Student: The target is the DUF7700 domain-containing protein from Actinomycetes, and the binder is a 64-residue minibinder.
Target sequence: MTHANAGASADTADVEFEIAYRFPAGVVTLVVIHREFTEASMLKYEGQPGVAEILDKIRNDGYYDRGVSVYVNETESGNDYLRFDCFEREPHYHYHHLHELKAAGVEITMDYQHIAGHADSVVMNGFWHQIPFDAAANGDIRDWVIDKLGTRICVMLREAGATTLADRVDQKKVGRALLELTPYLYAAPRQD
Starting binder: MRRRRSYSREEFERLAREIIDEVLEYGDDAAEIFAEVIEEIEDPRKREALRRLLEYVRRYRRRR

Predicted complex (target, then binder):
């Protein structure tokens, strides 16, 4: 079991794929996970909705992407309201409209202990909103994420329906957590 | 051959926190010192990560 609060393996601060690095910021926690779409990485989620389709793309179409995901979780519940997939090939981001899902009677469950906001049931219901990131217009998505969360996290949380949470955010704590996560955001995962 | 320093996970995390705290408190004087420390790090991935951190701490300080 891996603790990911700014931690890595005992021998380095190198990041590992699919390990959560958590940066508490009061009522929200920022989570950084390096993702890689390989057969090996996706087999960890075998049996989950959508994974078979991704495996088919990898096996049959040569699909590949990788990059860092940044999550904005509510600290108390672990629910993720914002996710920024800073992928090399298809960078994009999500507003997780959990309020709308709860109003529709969808139960939000967490089965992934280091990412409290990775709710498979939400994905199955199709309420995730994915917004493509235009790197030509906006530059490096990782730089963009630091800027947006450092200045507009409350606005983005309100857009995701998390209005009560947004009212409680301490922007100074978010700013400090953003500084702390920076080395993990730009660090390259170990190569094999 | 120039000496380089290897950093364990704990040492890297401590250096990152020191960069944040000292540059926020003392500004460019501290930033110049840490710029030299960063360039002595053996792992190029850690060097680049802390170069980015240093840049963002300086920007963050100016915005305050």
């Amino acid at each position: 079991m891996t603790h990911a609060n700014a931690g890595a393996s005992a021998d380095t601060a190198d990041v590992e794929f699919e390990i959560a690095y958590r940066f508490p910021a009061g009522v929200v926690t920022l989570v950084v996970i390096h993702r890689e779409f390989t057969e090996a990485s996706m087999l960890k989620y075998e049996g989950q909705p959508g994974v078979a389709e991704i495996l088919d793309k990898i096996r049959n179409d040569g699909y590949y992407d990788r990059g860092v995901s940044v999550y904005v979780n509510e600290t108390e519940s672990g629910n993720d309201y914002l996710r920024f997939d800073c992928f090399e090939r298809e960078p994009h981001y999500h507003y997780h409209h959990l309020h709308e899902l709860k109003a529709a009677g969808v139960e939000i469950t967490m089965d992934y202990q280091h990412i409290a906001g990775h709710a498979d049931s939400v994905v199955m219901n199709g309420f995730w909103h994915q917004i493509p990131f235009d790197a030509a217009a906006n530059g490096d998505i990782r730089d963009w994420v630091i800027d947006k969360l450092g200045t507009r996290i409350c606005v983005m949380l309100r857009e995701a329906g998390a209005t009560t949470l947004a009212d409680r955010v301490d922007q100074k704590k978010v700013g400090r957590a953003l500084l702390e996560l920076t080395p993990y955001l730009y660090a390259a995962p170990r190569q094999d | 051959m120039r000496r380089r320093r290897s950093y364990s996970r704990e040492e890297f995390e401590r250096l990152a926190r020191e960069i944040i705290d000292e540059v926020l408190e003392y500004g460019d004087d501290a930033a110049e010192i840490f710029a030299e420390v960063i360039e002595e790090i053996e792992d190029p991935r850690k060097r680049e990560a802390l170069r980015r951190l240093l840049e963002y701490v300086r920007r963050y300080r100016r915005r305050r």
All structures here are modelled, and "better" or "worse" reflects computed interface scores, not measured affinities.

Student: L53 sits on the binder's helix 3 and lies against the target's L179, T182 and P183. When you have a moment, how does the L53Y variant compare with the parent in predicted affinity?

Tutor: It is predicted to fall far short, so the parent stays. The model finds no placement it trusts for Y53, so there are no new contacts to read. Perhaps the larger, more polar tyrosine doesn't suit a spot that leucine fills.

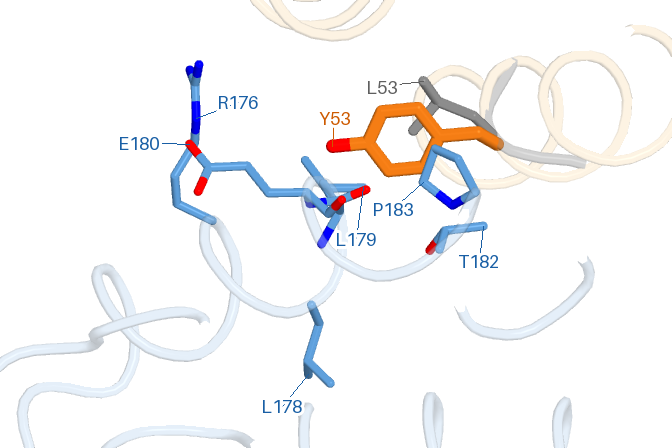
L53Y laid onto the earlier design's pose, with the old side chain gray, the new one orange and target residues such as L179, T182 and P183 blue. These views use one predicted model apiece and draw its polar contacts as dashes; a bond that most other predictions lack is treated as absent in the text.

Student: Next come two replacements together, F12L and R63S. F12, on helix 1, rests on the target's A13 and P183; R63, near the end of helix 3, forms a salt bridge with the target's D147. What is the expected binding outcome relative to the parent?

Tutor: Likely impaired, so neither is kept. In the model, L12 and S63 both lack a lasting contact with the target. A plausible reading is that leucine misses the flat ring that met P183, and that serine has no charge to offer D147. The pair can't tell us which loss matters more.

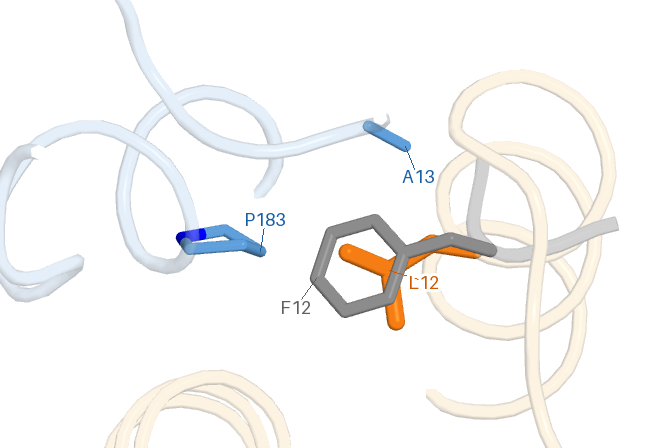
F12L beside the target's A13 and P183.

Student: K46 is on helix 3 and touches the target's A13. Is K46D likely to make the binder stickier toward the target?

Tutor: No, stickiness is predicted to be about unchanged, and the parent stays. D46 only grazes the target's A187, and the whole pose shifts a little. With so little contact before or after, this position probably carries little of the interface, even when its charge is reversed.

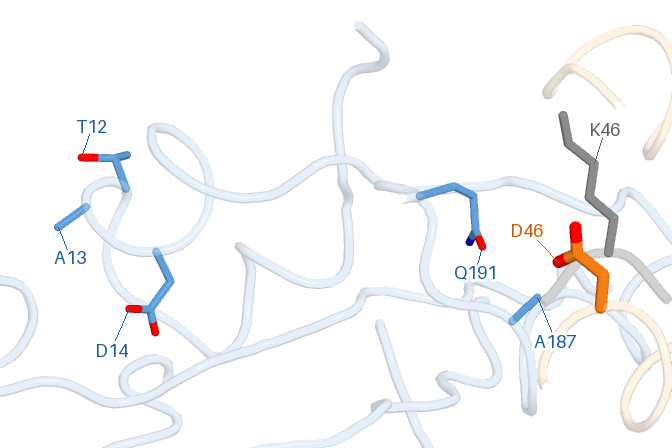
K46D near target residues including A13, D14 and A187.

Student: Now Y7W with Y56D. Y7, in the loop before helix 1, has no lasting target contact. Y56, on helix 3, hydrogen-bonds to the target's D143 and Y186 and lies against I146, T182 and Y186. Is this an upgrade over the parent for binding?

Tutor: No, it's predicted to be a large downgrade, and the parent stays. No trustworthy pose emerges for either new residue. Y56D is the likelier cause, since it gives up an aromatic ring and puts a negative charge where the target already has D143. Still, the two replacements were not separated.

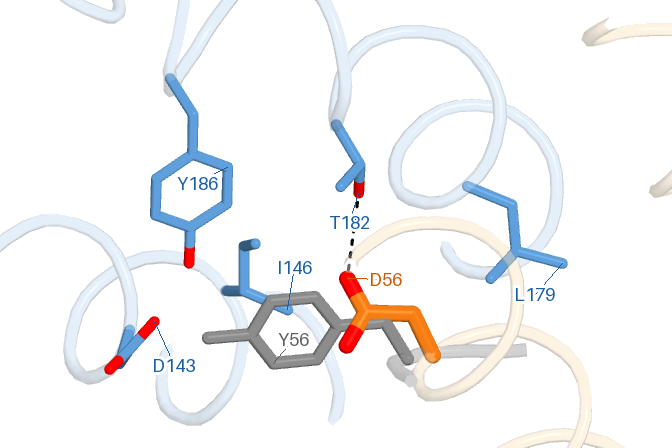
Y56D among the target's D143, I146, L179, T182 and Y186.

Student: What about R45E and V57A, both on helix 3? R45 lies against the target's A188, and V57 against its L179. How does this variant compare with the parent in predicted affinity?

Tutor: It is predicted to outperform the parent, so E45 and A57 are carried forward. E45 now touches the target's A187 and forms a salt bridge with its R190, while A57 keeps only a faint contact with L179. The pose shifts too, and the binder's R9 gains contacts with the target's Y21 and P189. Opposite charges at E45 and R190 may help, but the pair shares the credit.

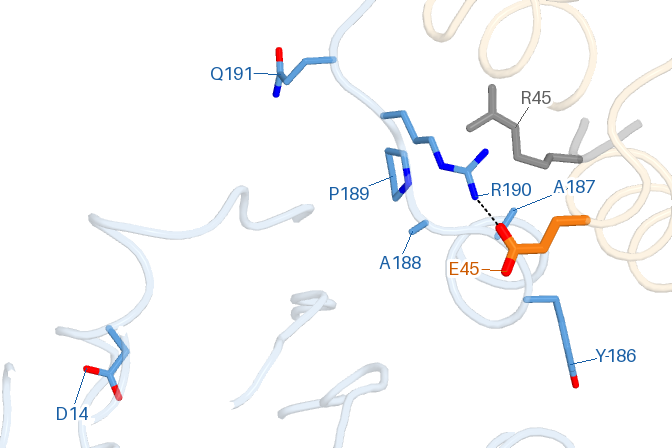
R45E near target residues including A187, A188 and R190.

Student: With that new parent, take R9K, R52N and L53W together. R9, on helix 1, hydrogen-bonds to the target's Y21, touches P189, and has a backbone hydrogen bond to D192. R52, on helix 3, forms a salt bridge with the target's D143 and lies against Y186. L53 still covers L179, T182 and P183. What is the expected outcome?

Tutor: Likely impaired, and severely; the parent stays. The model settles on no reliable pose. R52N removes the charge that paired with D143, and L53W puts a bulky ring where leucine sat, so either could be responsible. The variant can't say which.

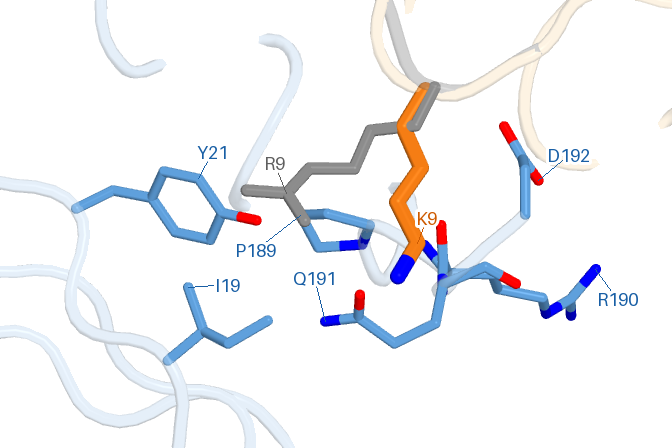
R9K laid onto the earlier design's pose, with target residues including Y21, P189 and D192.

Student: Suppose R52 is left alone and only R9Q and L53W are made, at the same two contact sites. Is the binder likely to be stickier?

Tutor: No, it is likely to be much less sticky, and the parent stays. Again no dependable pose appears. Tryptophan at 53 is common to both of these variants, which fits the idea that the site has little room for a large ring, though R9Q changed here as well.

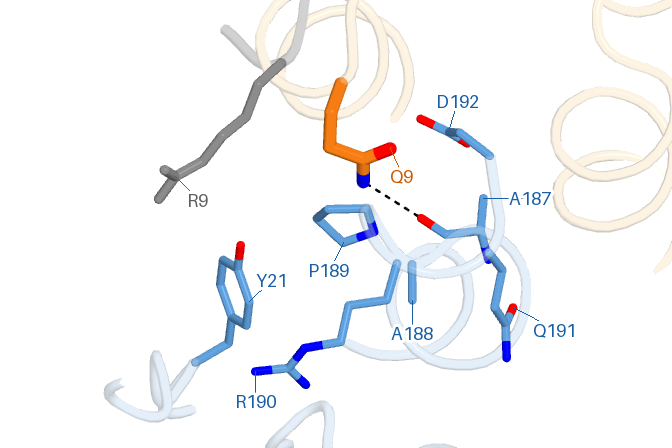
R9Q near target residues including Y21, P189, R190 and D192.

Student: L24, on helix 1, lies against the target's L179. Is L24R an upgrade over the parent for binding?

Tutor: Yes, it's a predicted upgrade, and R24 joins the parent. The contacts at the site don't explain it: R24 loses L179 and sits near the target's R176, a like charge. Elsewhere the binder's R9 gains a salt bridge with the target's E16, I20 regains R176 and L50 regains P183. Those changes may matter, but the link is uncertain.

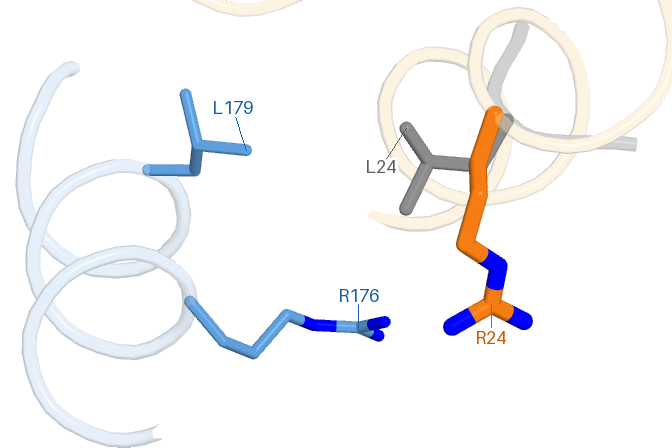
L24R beside the target's R176 and L179.

Student: Now R9Q, F12Y and R52K. In this parent R9 bridges to the target's E16 and contacts Y21, F12 touches P183, and R52 pairs with D143 and lies against Y186. How does the variant compare in predicted affinity?

Tutor: It is predicted to outperform the parent, so all three are carried forward. Q9 touches the target's P189 and hydrogen-bonds to the backbone of R190, and its own backbone bonds to D192. Y12 keeps P183 and adds a hydrogen bond to that residue's backbone. K52 keeps both of R52's contacts, as its matching charge would suggest. The new polar contacts may help, but the three changes share the credit.

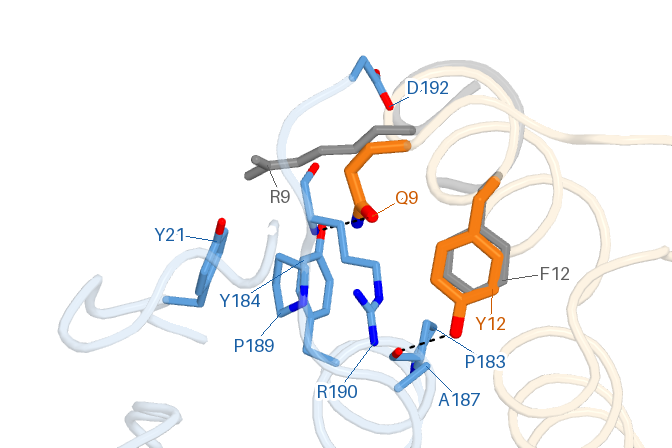
R9Q and F12Y among target residues including Y21, P183, P189, R190 and D192.

Student: In the updated parent, E45 has only slight contact with the target's Y186, A187, A188 and R190. Y60, on helix 3, lies against the target's G175 and L179 and hydrogen-bonds to the backbone of K172. What is the expected outcome of E45M with Y60S?

Tutor: Likely impaired by a wide margin, so the parent stays. Neither new residue holds a lasting target contact in the model, and Q9 loses its contacts with P189, R190 and D192. Serine is too small to replace tyrosine's broad surface, which may be part of the reason, but E45M isn't ruled out.

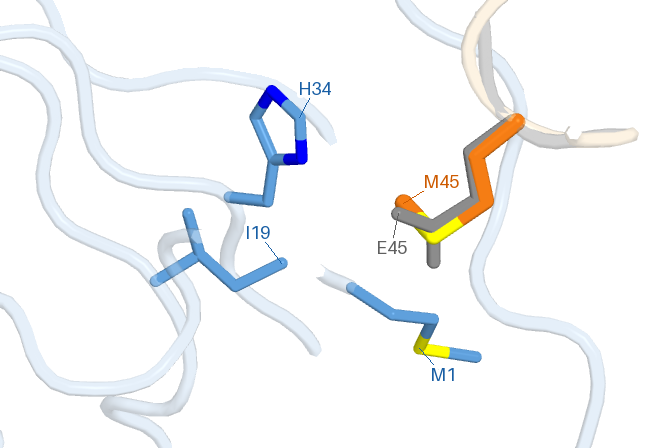
E45M with the old binder laid onto the new pose, and the target's M1, I19 and H34 drawn.

Student: Next is I20Y, K46L and A49L. I20, on helix 1, lies against the target's R176, L179 and E180; K46 grazes A187; A49, on helix 3, touches Y186. Is this variant likely to be stickier?

Tutor: No, it is likely to be much less sticky, and the parent stays. The model offers no pose worth trusting. All three sites change at once, two of them to larger side chains, so crowding at I20 or A49 is a reasonable guess and no more.

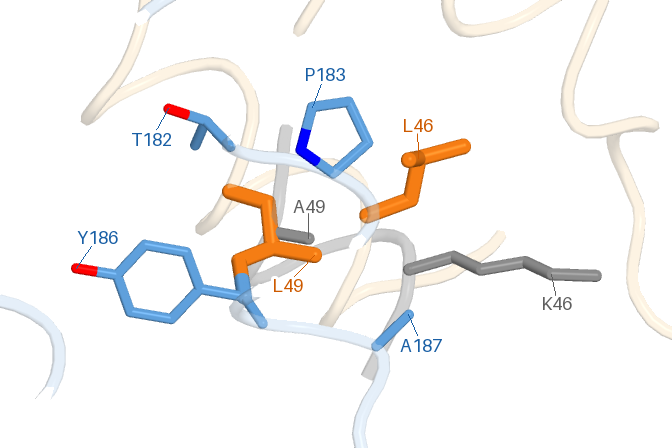
A49L and K46L near the target's T182, P183, Y186 and A187.

Student: R24 still sits near the like-charged R176 of the target. Is R24F an upgrade for binding?

Tutor: No, it's a predicted sideways move, and the parent keeps R24. F24 does lie against the target's R176 and L179, yet that brings no expected gain. The site may be marginal enough for the added contact to count for little.

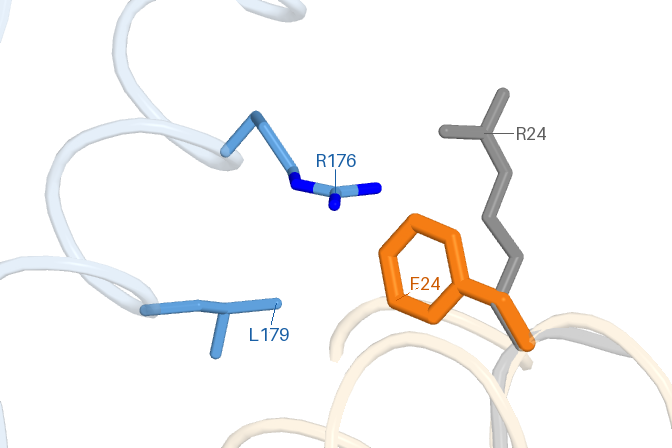
R24F beside the target's R176 and L179.

Student: And R24L, which puts leucine back at the same site? How does that compare in predicted affinity?

Tutor: It is predicted to match the parent closely, so R24 stays. L24 touches R176 and L179, and the binder's A57 and Y60 each gain a contact as well. Arginine was expected to beat leucine in an earlier parent but not in this one, so the value of this replacement seems to depend on the residues around it.

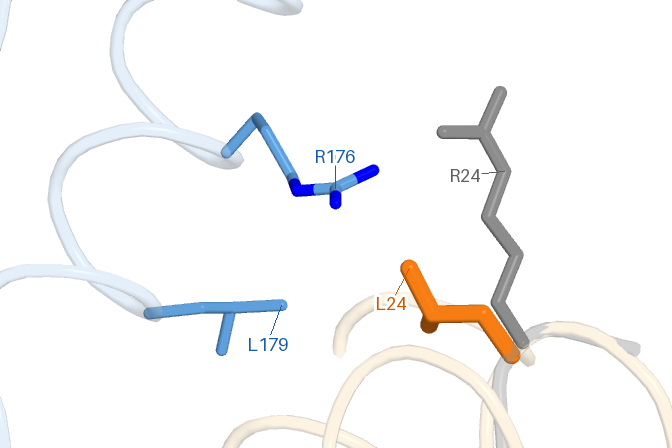
R24L beside the target's R176 and L179.

Student: Consider S8Q, E13A and I20M. S8, in the loop before helix 1, just brushes the target's D192. E13, on helix 1, hydrogen-bonds to Y184 and lies against it. I20 has its contacts with R176, L179 and E180. What is the expected outcome?

Tutor: Likely impaired, and heavily; the parent stays. No pose is reliable enough to read. Alanine can't make E13's side-chain hydrogen bond to Y184, which may contribute, but I20M and S8Q are equally untested on their own.

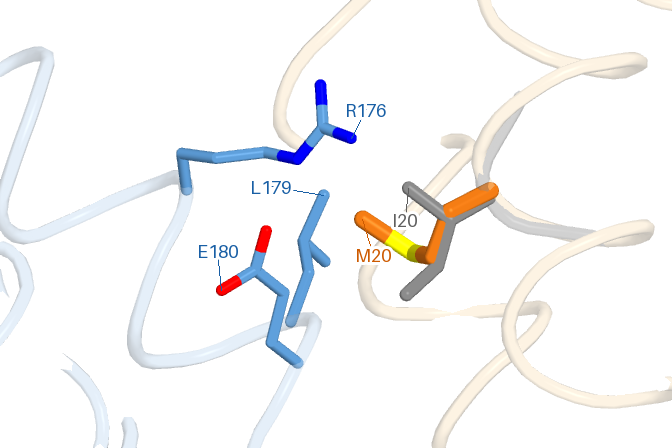
I20M laid onto the earlier design's pose, near the target's R176, L179 and E180.

Student: Y60F removes only the hydroxyl from Y60, which hydrogen-bonds to the backbone of the target's K172. Is the binder likely to be stickier?

Tutor: No, it is likely to be about as sticky as before, and the parent keeps Y60. F60 loses the bond to K172 but still covers G175 and L179, and it reaches L178. The aromatic ring probably matters more here than the hydroxyl.

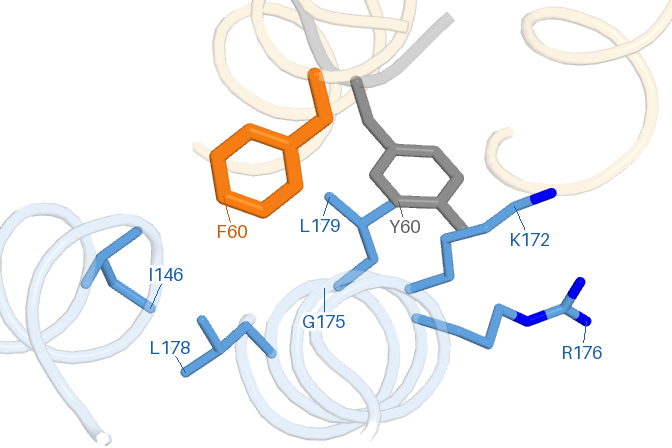
Y60F among target residues including K172, G175, L178 and L179.

Student: S8 has only that slight contact with the target's D192. Is S8G an upgrade for binding?

Tutor: No, it's a predicted sideways move, and S8 stays. G8 brushes D192 much as serine did, so the side chain here seems to contribute little.

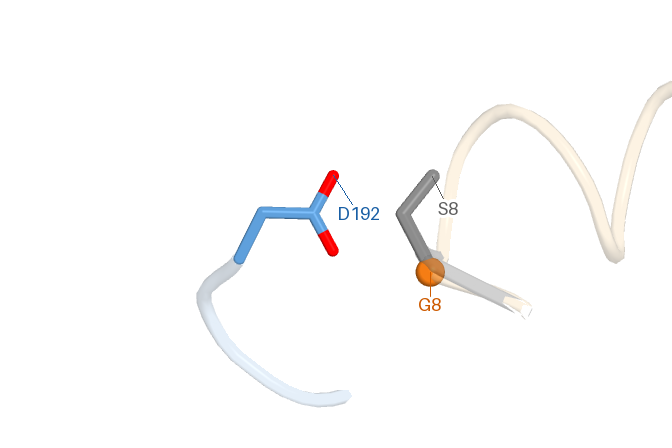
S8G beside the target's D192.

Student: Then S8T with K46L, where S8 brushes D192 and K46 grazes A187. How does this variant compare in predicted affinity?

Tutor: It is predicted to fall short of the parent, which stays. T8 now just meets the target's R190, and L46 lies against R190 too. The binder's D43 and E45 gain polar contacts, while Y60 loses its bond to the K172 backbone. Added contacts evidently don't guarantee a better prediction, and these don't explain the drop.

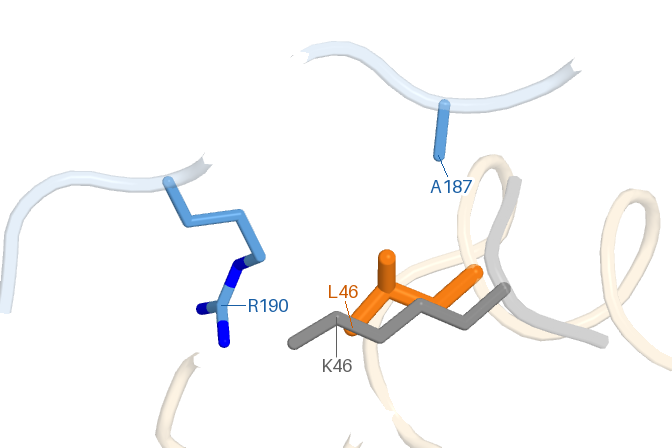
K46L beside the target's A187 and R190.

Student: One more combination: Y12M, I20L and K52Y. Y12 touches P183 and hydrogen-bonds to its backbone, I20 holds R176, L179 and E180, and K52 pairs with D143 and lies against Y186. What is the expected outcome?

Tutor: Likely impaired by a large margin, so the parent is unchanged. The model gives no pose to rely on. K52Y removes the positive charge facing D143, and Y12M removes a ring and its hydroxyl; either may hurt, but they can't be separated.

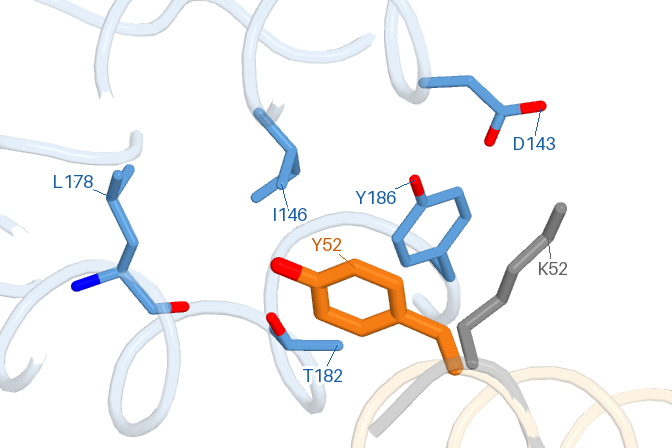
K52Y laid onto the earlier design's pose, near target residues including D143, T182 and Y186.

Student: Which design is the overall best, then?

Tutor: The parent that took up R9Q, F12Y and R52K, on top of R45E, V57A and L24R. It is predicted to be far better than the starting binder.
Final binder: MRRRRSYSQEEYERLAREIIDEVREYGDDAAEIFAEVIEEIEDPEKREALRKLLEYARRYRRRR

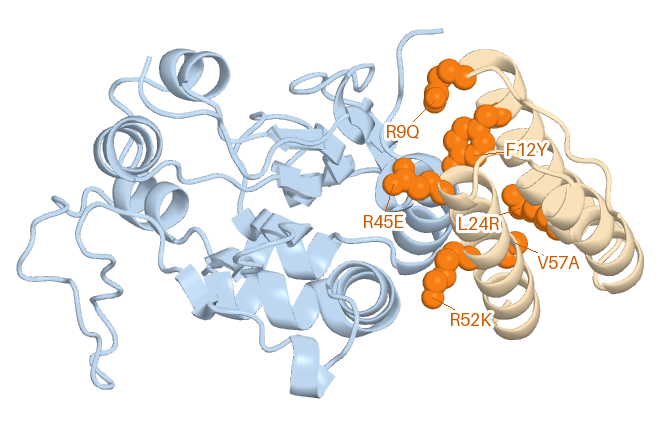
The whole final complex, with the target pale blue, the binder pale orange and the side chains that differ from the start shown as orange spheres.

Student: So what does this target want from a binder?

Tutor: The predictions favor two helices, 1 and 3, gripping the target's helical stretch from K172 to Y186, with helix 1 also reaching the loop from P189 to D192.

At the center, keep L53. Tyrosine alone was predicted to be far worse there, and tryptophan failed in both of its combinations. Keep I20 too, with more doubt: tyrosine, methionine and leucine all lost heavily, but always alongside other changes.

Aromatic side chains look right at 12, 56 and 60. At 60 the ring seems to be enough, since phenylalanine matched tyrosine. At 12, tyrosine arrived in a favorable trio, while leucine and methionine appeared only in losing groups. At 56, aspartate lost badly, though in a pair.

Position 52 seems to want a positive charge facing D143. Arginine and lysine both keep that salt bridge, while asparagine and tyrosine came up only in failed combinations. Glutamine at 9 and glutamate at 45 each came in with a favorable group, so their separate worth is unproven. E13 is worth keeping for its bond to Y184, though its loss was never tested alone.

Positions 8 and 24 look forgiving: glycine matched serine at 8, and phenylalanine and leucine matched arginine at 24. At 46, aspartate made little difference in the starting binder, but leucine appeared only in losing groups.

What the predictions warn against is a large ring at 53, a small side chain in place of an aromatic one, and giving up the charge that meets D143. They also caution against counting contacts as proof of gain, because several variants added some without being expected to bind better.